A phenylalanine on a strand, with arginines nearby, is the landmark of this site on RNA 2',3'-cyclic phosphodiesterase from Bacteroidales. A 90-residue helical minibinder meets it through loops and the helices beside them. All structures and binding effects here are computed rather than measured, and they may be mistaken.

Target sequence, possibly a single domain: MKRTFIAIKILPRESMVEIFNHFREDLSREKIKWVDPESMHITLCFLGDTNEDKIPGLKDEIEKAVSFFPPLKLTFHGCGIFRNFRDPRVIWFGLEKNELLKDLKKSLDNTIEPFGFIPDKREFRPHLTMARIKWIRDISVLEDLIDAYKDEPVLVSEISEVIFYESILKPDGPVYIPLLKATLEGLALKM

Starting binder: SALEEFERLVREVIRTGSEESRKALRDLLEERYPEAPQQEIERVIALLVKLGGKVSEEDIERLLETYEEADPEDAAYEMILILREVLRRQ

Structure prediction before any mutation:
């Protein structure tokens, strides 16, 4: 069994890095686990425990499904939290609505379902996690940071691939191993 | 407290397996772990129902520790690993 998921890797640049560092500096005394910038990603599908004999077939079908989509342009805007300031659990960078991303997500859900994976029933709310909160003593600092950045332009990313990952739980956190890097090869529609 | 409510719901699911207790535990876990995969949360609940009274006090203490200390993305999976160990001992 391998624990698997499908995601888009995001490498933070310029203002995204500056905002991330501002949050980390101002909240440095809180019980927060900051995401390693090299590990930042948007999860599209979570498969979970995956029998290893299904992996070759999944790789083939994921690669085919992804190949029909053109490269994506993802616009990150604003910062937010899950769930709310009374129970803050996750700090994230927001993603502007993107119909191609939504369609890609749906196509991947349809791709994995015949292999026995039930898509998550909750609404697809793509986001880029910067931190996971264990405990906050002074919520007002987090409130001020979110207010300062809630409408801030963050980053525009050009995306050319989707990655099928294995997640391995280690004492220091998960390690993500690419099983497949699928290229977005679709062509823009003719004008 | 949120930890006391988690323990209460775990014990209720173990004791009764009722739809009401399973739903309450599901809602609590989804609220606490908004990034946790739905299928992993459901597996925690299914294992608790399956094991029932075979979940020892020590196992419950490990689940409570995980609830408090695990990274939110991994917490449900860590609970699954604990409960699979209990199942293997059967």

Every edit is to the binder, and the partners it touches belong to the target. Each variant is compared with the baseline, the best design up to that point.

Q: Binder Glu73, in a loop, forms a salt bridge with Arg132 and hydrogen bonds with Tyr176 and, through its backbone, Arg3. What does glutamate 73 to arginine do?

A: Predicted binding is essentially unchanged, so the baseline stays. The arginine hydrogen-bonds to His41 but lies against the like-charged Arg132. The gain and the losses may roughly cancel.

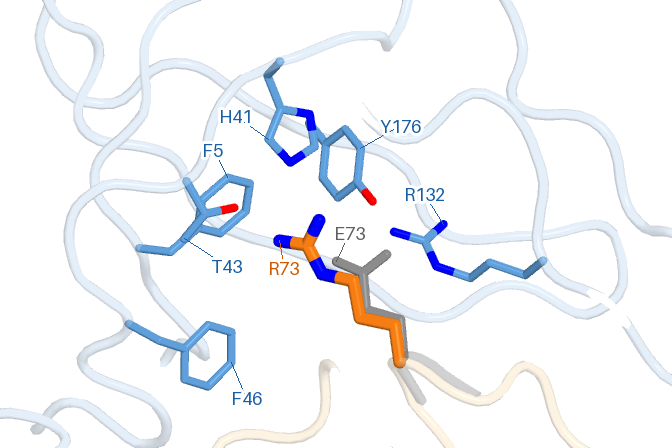
Glutamate 73 to arginine near His41, Arg132 and Tyr176, with the old side chain gray, the new one orange and target residues blue. The close-ups each come from a single predicted structure, whose polar contacts are dashed; the text counts only contacts that most of the models share.

Q: In helix 3, Glu40 pairs with Arg3 and rests on Phe46, while Leu81 in helix 5 only grazes Leu169. What follows from glutamate 40 to tyrosine together with leucine 81 to alanine?

A: This variant is a poorer predicted binder and is dropped. Tyrosine keeps the Phe46 contact but forfeits the salt bridge, and alanine has no steady partner. The missing charge is a plausible cause, though the edits are not separated.

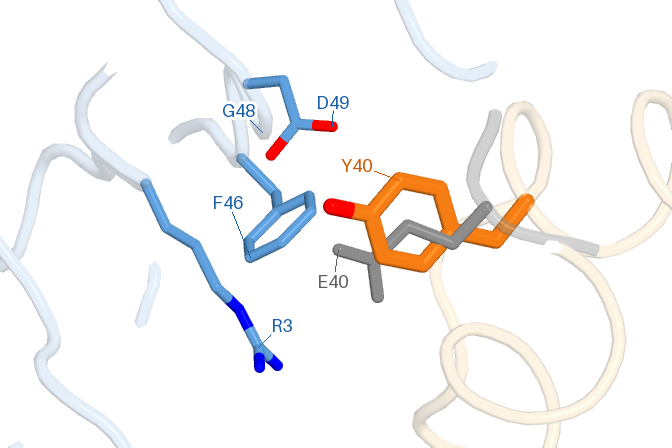
Glutamate 40 to tyrosine, with the target's Arg3 and Phe46.

Q: Glu31 in helix 2 sits near the like-charged Asp87. Gln39 in helix 3 touches Phe46 and hydrogen-bonds to the backbone of Phe46 and Leu47. How do glutamate 31 to aspartate and glutamine 39 to valine fare together?

A: The pair is expected to enhance affinity, and both edits enter the baseline. Asp31 gains a salt bridge and a backbone hydrogen bond with Arg83, while Val39 only brushes Phe46 and Leu47. The new pairing may outweigh the lost hydrogen bonds, but neither edit can be credited alone.

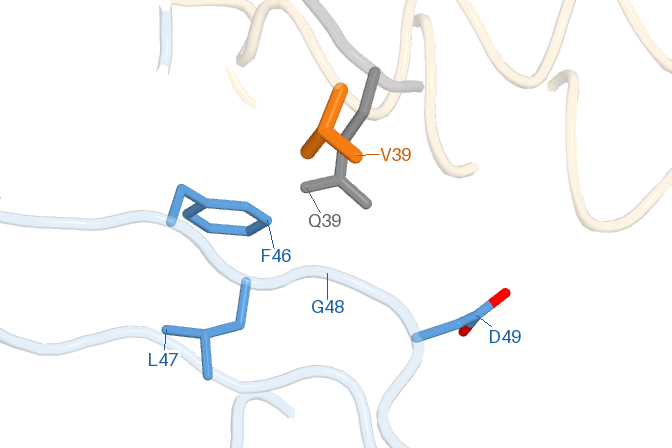
Glutamine 39 to valine, beside the target's Phe46 and Leu47.

Q: On this baseline, Glu73 still pairs with Arg132 and bonds to Arg3 through its backbone. What comes of glutamate 73 to arginine here?

A: Predicted binding hardly moves, and glutamate stays. Arginine again reaches His41 at the price of facing Arg132, apparently an even trade.

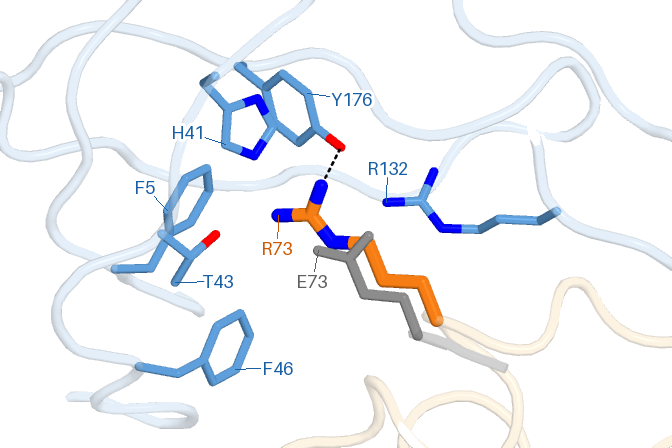
Glutamate 73 to arginine, with the target's His41, Thr43 and Arg132.

Q: Pro37, in the loop before helix 3, lies against Phe46. Asp74 in helix 5 pairs with Arg3 and touches Leu169. What about proline 37 to glutamate with aspartate 74 to glycine?

A: Predicted binding is sharply reduced, and the variant is discarded. It cannot be placed reliably on the target, so no new contacts can be read. Both edits remove an interface side chain and probably loosen the backbone, so either could be responsible.

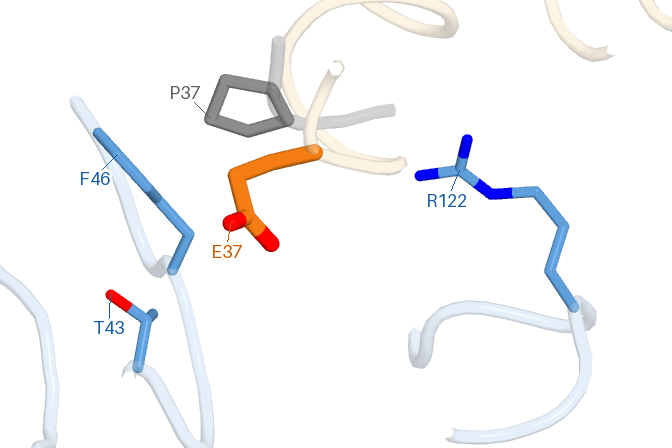
Proline 37 to glutamate, near the target's Thr43, Phe46 and Arg122.

Q: Suppose Asp74 is left alone and only the ring against Phe46 is replaced. What does proline 37 to glutamate do by itself?

A: It is predicted to weaken binding greatly, and is not kept. The binder adopts a different pose, with Glu37 against Lys134. A flexible, charged side chain seems a poor substitute for a rigid ring on an aromatic surface. This edit suffices for a large loss, leaving the effect of glycine at 74 unknown.

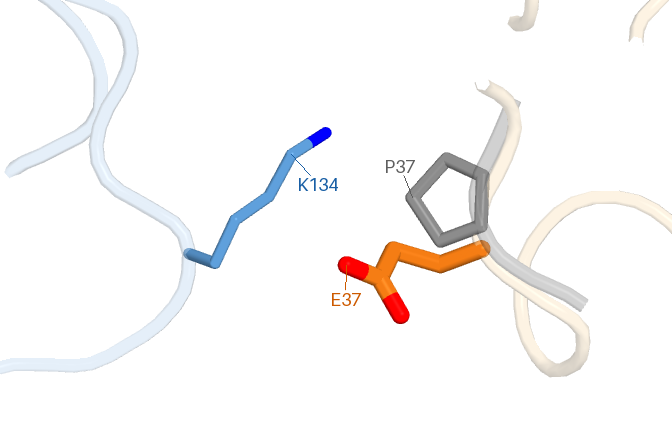
Proline 37 to glutamate by the target's Lys134, with the earlier binder superimposed on the variant's pose.

Q: How does a nonpolar replacement at the same Phe46 contact, proline 37 to valine, compare?

A: Affinity is expected to fall, though less steeply, and proline remains. Valine still touches Phe46, but contacts shift along the loop: binder Pro34 loses Phe82 and Glu35 stops resting against Thr129, while a few others form. Proline probably supplies loop shape as well as nonpolar surface.

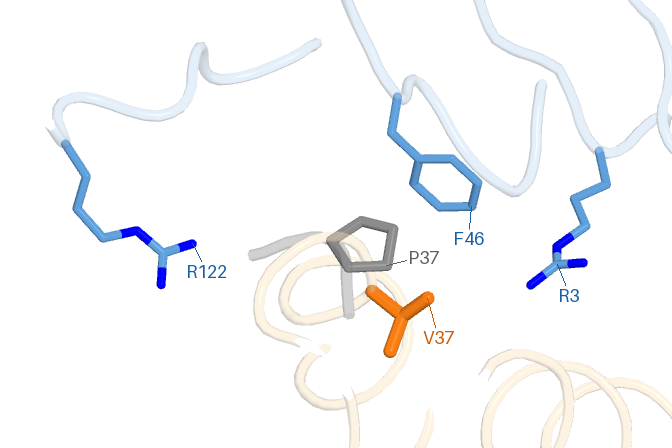
Proline 37 to valine, with the target's Arg3, Phe46 and Arg122.

Q: Glu78 in helix 5 leans against Leu169. What is the effect of glutamate 78 to arginine?

A: Predicted binding is improved, and Arg78 joins the baseline. It touches the same leucine. Elsewhere, binder Glu73 gains a salt bridge with Lys33 and Asp74 loses its own with Arg3. Arginine's long stem may cover the leucine better, but the contacts do not clearly explain the gain.

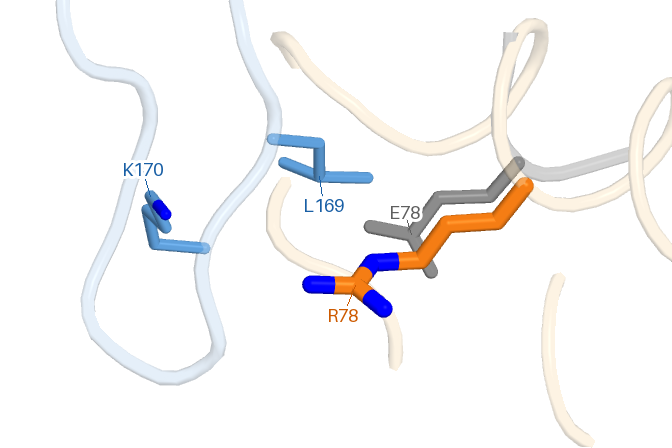
Glutamate 78 to arginine, beside the target's Leu169 and Lys170.

Q: Glu40 both pairs with Arg3 and touches Phe46. What happens when it is shortened, glutamate 40 to aspartate?

A: The variant is about as good a predicted binder, and the baseline holds. Aspartate keeps the salt bridge but no longer reaches Phe46, suggesting that charge matters more than length here.

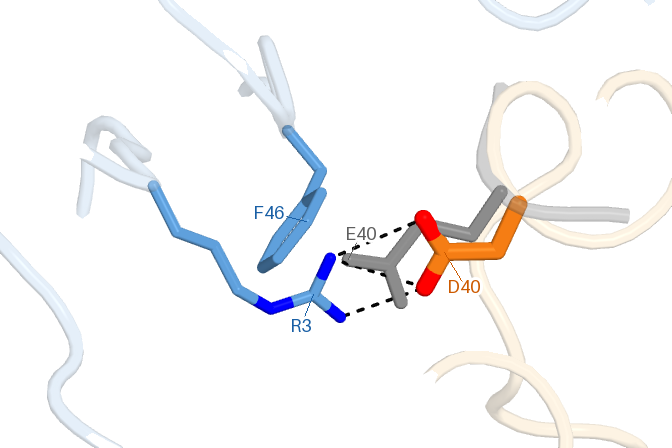
Glutamate 40 to aspartate, with the target's Arg3 and Phe46.

Q: Arg78 now lies along Leu169. Where does arginine 78 to aspartate lead?

A: It is expected to reduce affinity, so arginine stays. Aspartate scarcely reaches the leucine. The predicted order of arginine, then glutamate, with aspartate also behind arginine, fits a preference for length, although charge could contribute too.

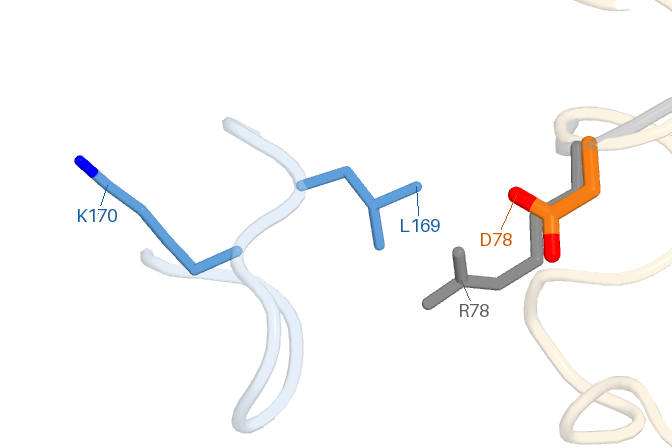
Arginine 78 to aspartate, near the target's Leu169 and Lys170.

Q: With Arg78 in place, Glu73 forms salt bridges with Lys33 and Arg132. What does glutamate 73 to arginine do in this setting?

A: This time it is predicted to strengthen binding, and it is carried forward. Arg73 hydrogen-bonds to Thr43 as well as His41, though it still faces Arg132. Binder Ala70 also meets Lys134, and Pro72 meets Arg89. Slightly different seating may let the arginine earn more than it costs, so an edit's value can depend on its background.

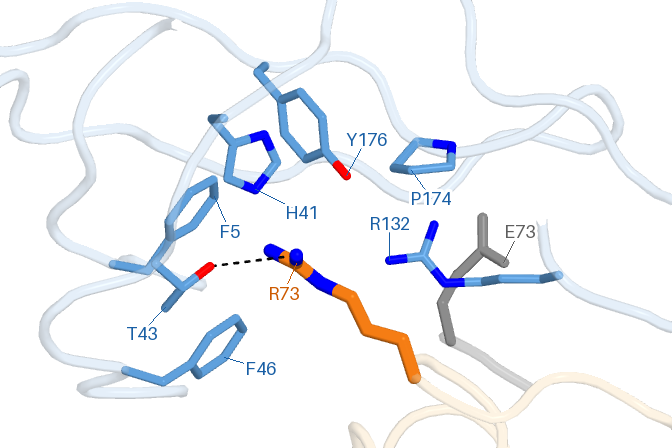
Glutamate 73 to arginine, among the target's His41, Thr43 and Arg132.

Q: Loop residue Glu35 touches Val90, hydrogen-bonds to His127 and Thr129, and pairs with Arg132. What is the result of glutamate 35 to isoleucine?

A: Predicted binding is reduced, and the edit is set aside. Isoleucine contacts Phe82, Val90 and Arg132 but can make none of the polar bonds. Nonpolar contact apparently cannot repay the loss of that network.

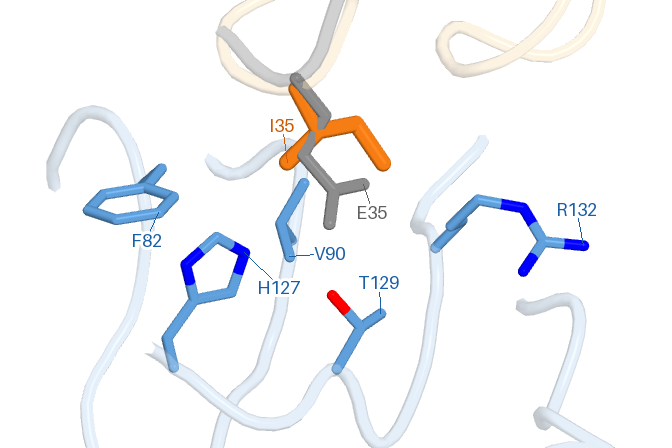
Glutamate 35 to isoleucine, with the target's Phe82, Val90, His127, Thr129 and Arg132.

Q: Pro72, in the loop before helix 5, sits against Arg89, Val90 and Arg132. How does proline 72 to aspartate fare?

A: Expected affinity stays about level, and proline is retained. Aspartate keeps only the Val90 contact and pairs with neither arginine. Gains elsewhere, including a salt bridge from binder Asp71 to Lys33, may compensate.

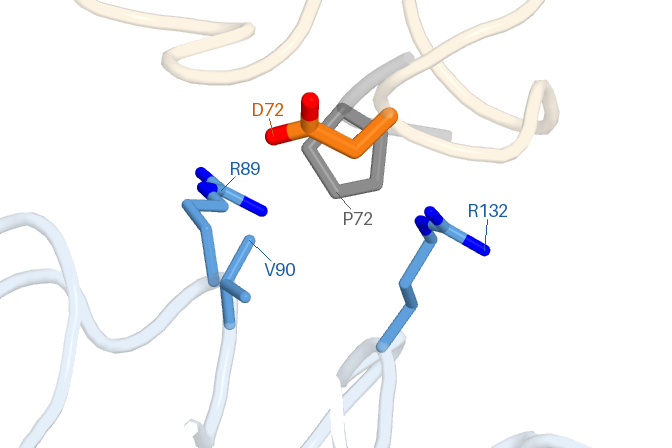
Proline 72 to aspartate, near the target's Arg89, Val90 and Arg132.

Q: Pro34, in the loop after helix 2, rests on Phe82 and Arg89. What about proline 34 to lysine?

A: The result is a poorer predicted binder, which is not adopted. Lysine keeps Phe82 but touches Arg83 in place of Arg89. Losing the ring's fit is a likely cost, and positive charge among arginines may add to it.

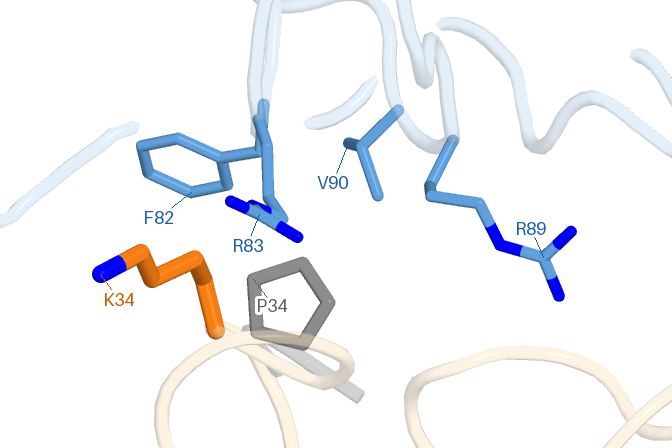
Proline 34 to lysine, with the target's Phe82, Arg83 and Arg89.

Q: Glu40 still holds Arg3 and touches Phe46. What does glutamate 40 to lysine bring?

A: A large drop in affinity is predicted, and the baseline stands. No dependable binding arrangement emerges. Lysine would turn attraction to Arg3 into repulsion, a reading consistent with the tolerance for aspartate.

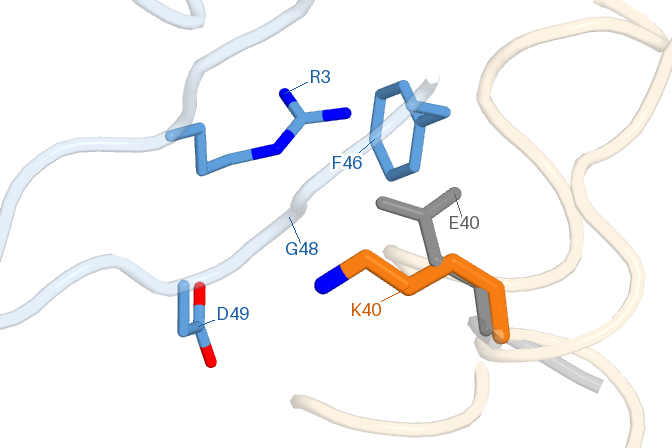
Glutamate 40 to lysine, beside the target's Arg3 and Phe46.

Q: Arg32 in helix 2 lies against Arg89 despite their like charges and bonds to it through the backbone. Pro72 touches Arg89, Val90 and Arg132. What follows from arginine 32 to tryptophan plus proline 72 to glutamine?

A: Together they are predicted to weaken binding severely, and neither is kept. The binder's placement becomes uncertain. Since position 72 tolerates aspartate, the bulky tryptophan is a suspect, but glutamine or the combination could also be at fault.

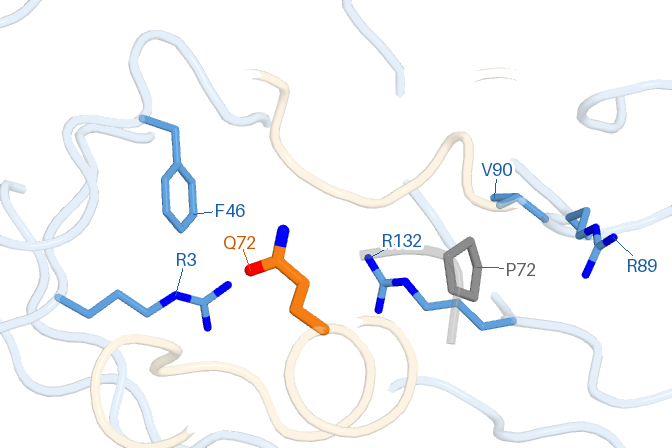
Proline 72 to glutamine near the target's Arg89, Val90 and Arg132, with the variant overlaid on the earlier pose.

Q: Returning to the ring that meets Phe82 and Arg89, what does proline 34 to isoleucine do?

A: Predicted binding is reduced, so proline stays. Like lysine, isoleucine touches Phe82 and Arg83 and loses Arg89. A similar result without a charge points to proline's shape and backbone constraint as the likely common factor.

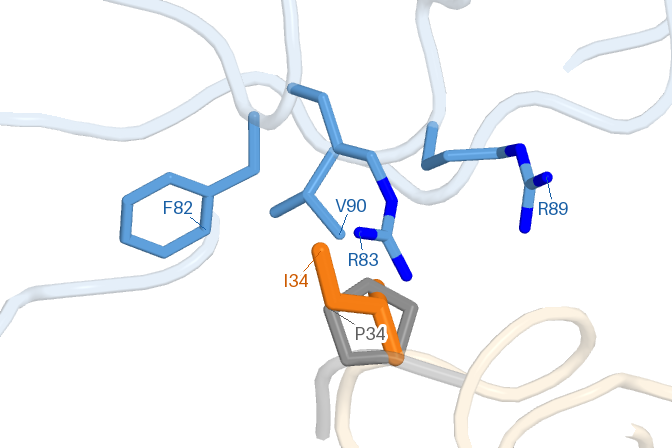
Proline 34 to isoleucine, with the target's Phe82, Arg83 and Arg89.

Q: Pro37 and Glu40 both touch Phe46, and Glu40 also pairs with Arg3. How do proline 37 to lysine and glutamate 40 to tyrosine fare together?

A: This is a far poorer predicted binder, with no trustworthy position on the target, and it is dropped. Losing both the ring and the acid fits the earlier results at these positions, though their shares cannot be separated.

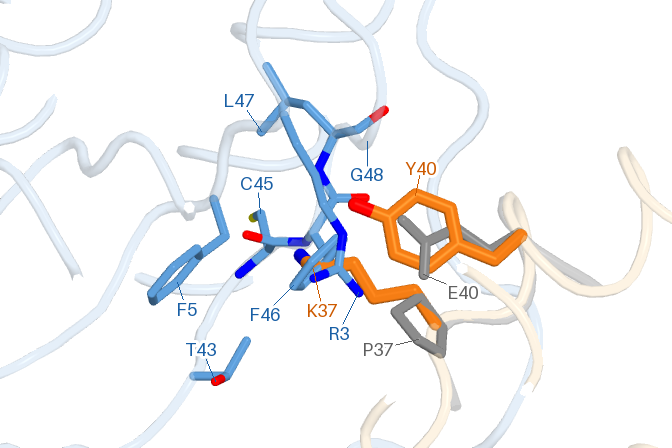
Proline 37 to lysine and glutamate 40 to tyrosine near the target's Arg3 and Phe46, with the variant overlaid on the earlier pose.

The best design overall carries glutamate 31 to aspartate, glutamine 39 to valine, glutamate 73 to arginine and glutamate 78 to arginine. It is a far better predicted binder than the start, with a confidently modelled interface.

Final binder: SALEEFERLVREVIRTGSEESRKALRDLLEDRYPEAPQVEIERVIALLVKLGGKVSEEDIERLLETYEEADPRDAAYRMILILREVLRRQ

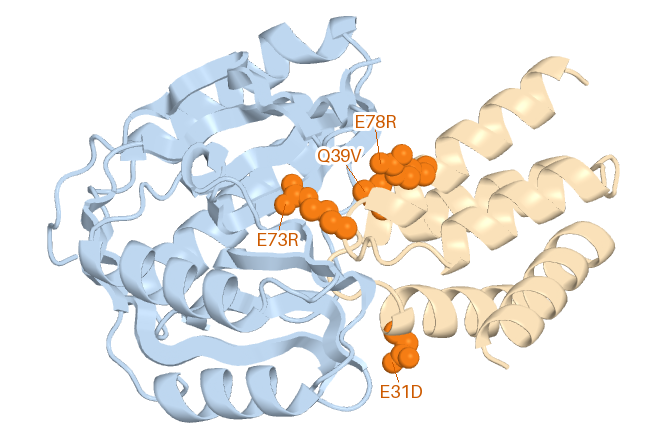
The final complex, with the target pale blue, the binder pale orange and side chains that differ from the start as orange spheres.

What does this target want from a binder? The predictions favor prolines at binder positions 34 and 37, against the target's Phe82 and Phe46. They favor acids facing its arginines: glutamate at 35 for Arg132, His127 and Thr129, and glutamate or aspartate at 40 for Arg3. Aspartate at 31, facing Arg83, also appears useful, though it is tested only alongside valine at 39.

Positive charge has its places too. Arginine is favored at 78, along Leu169, and at 73 when it reaches both His41 and Thr43. Binder Asp74, Tyr77 and Arg84 add contacts with Arg3, Leu169 and Asp49, but their individual worth is untested. The predictions argue against replacing Pro34 or Pro37, especially with a charge at 37, and against a nonpolar residue at 35, a positive one at 40 or a short acid at 78.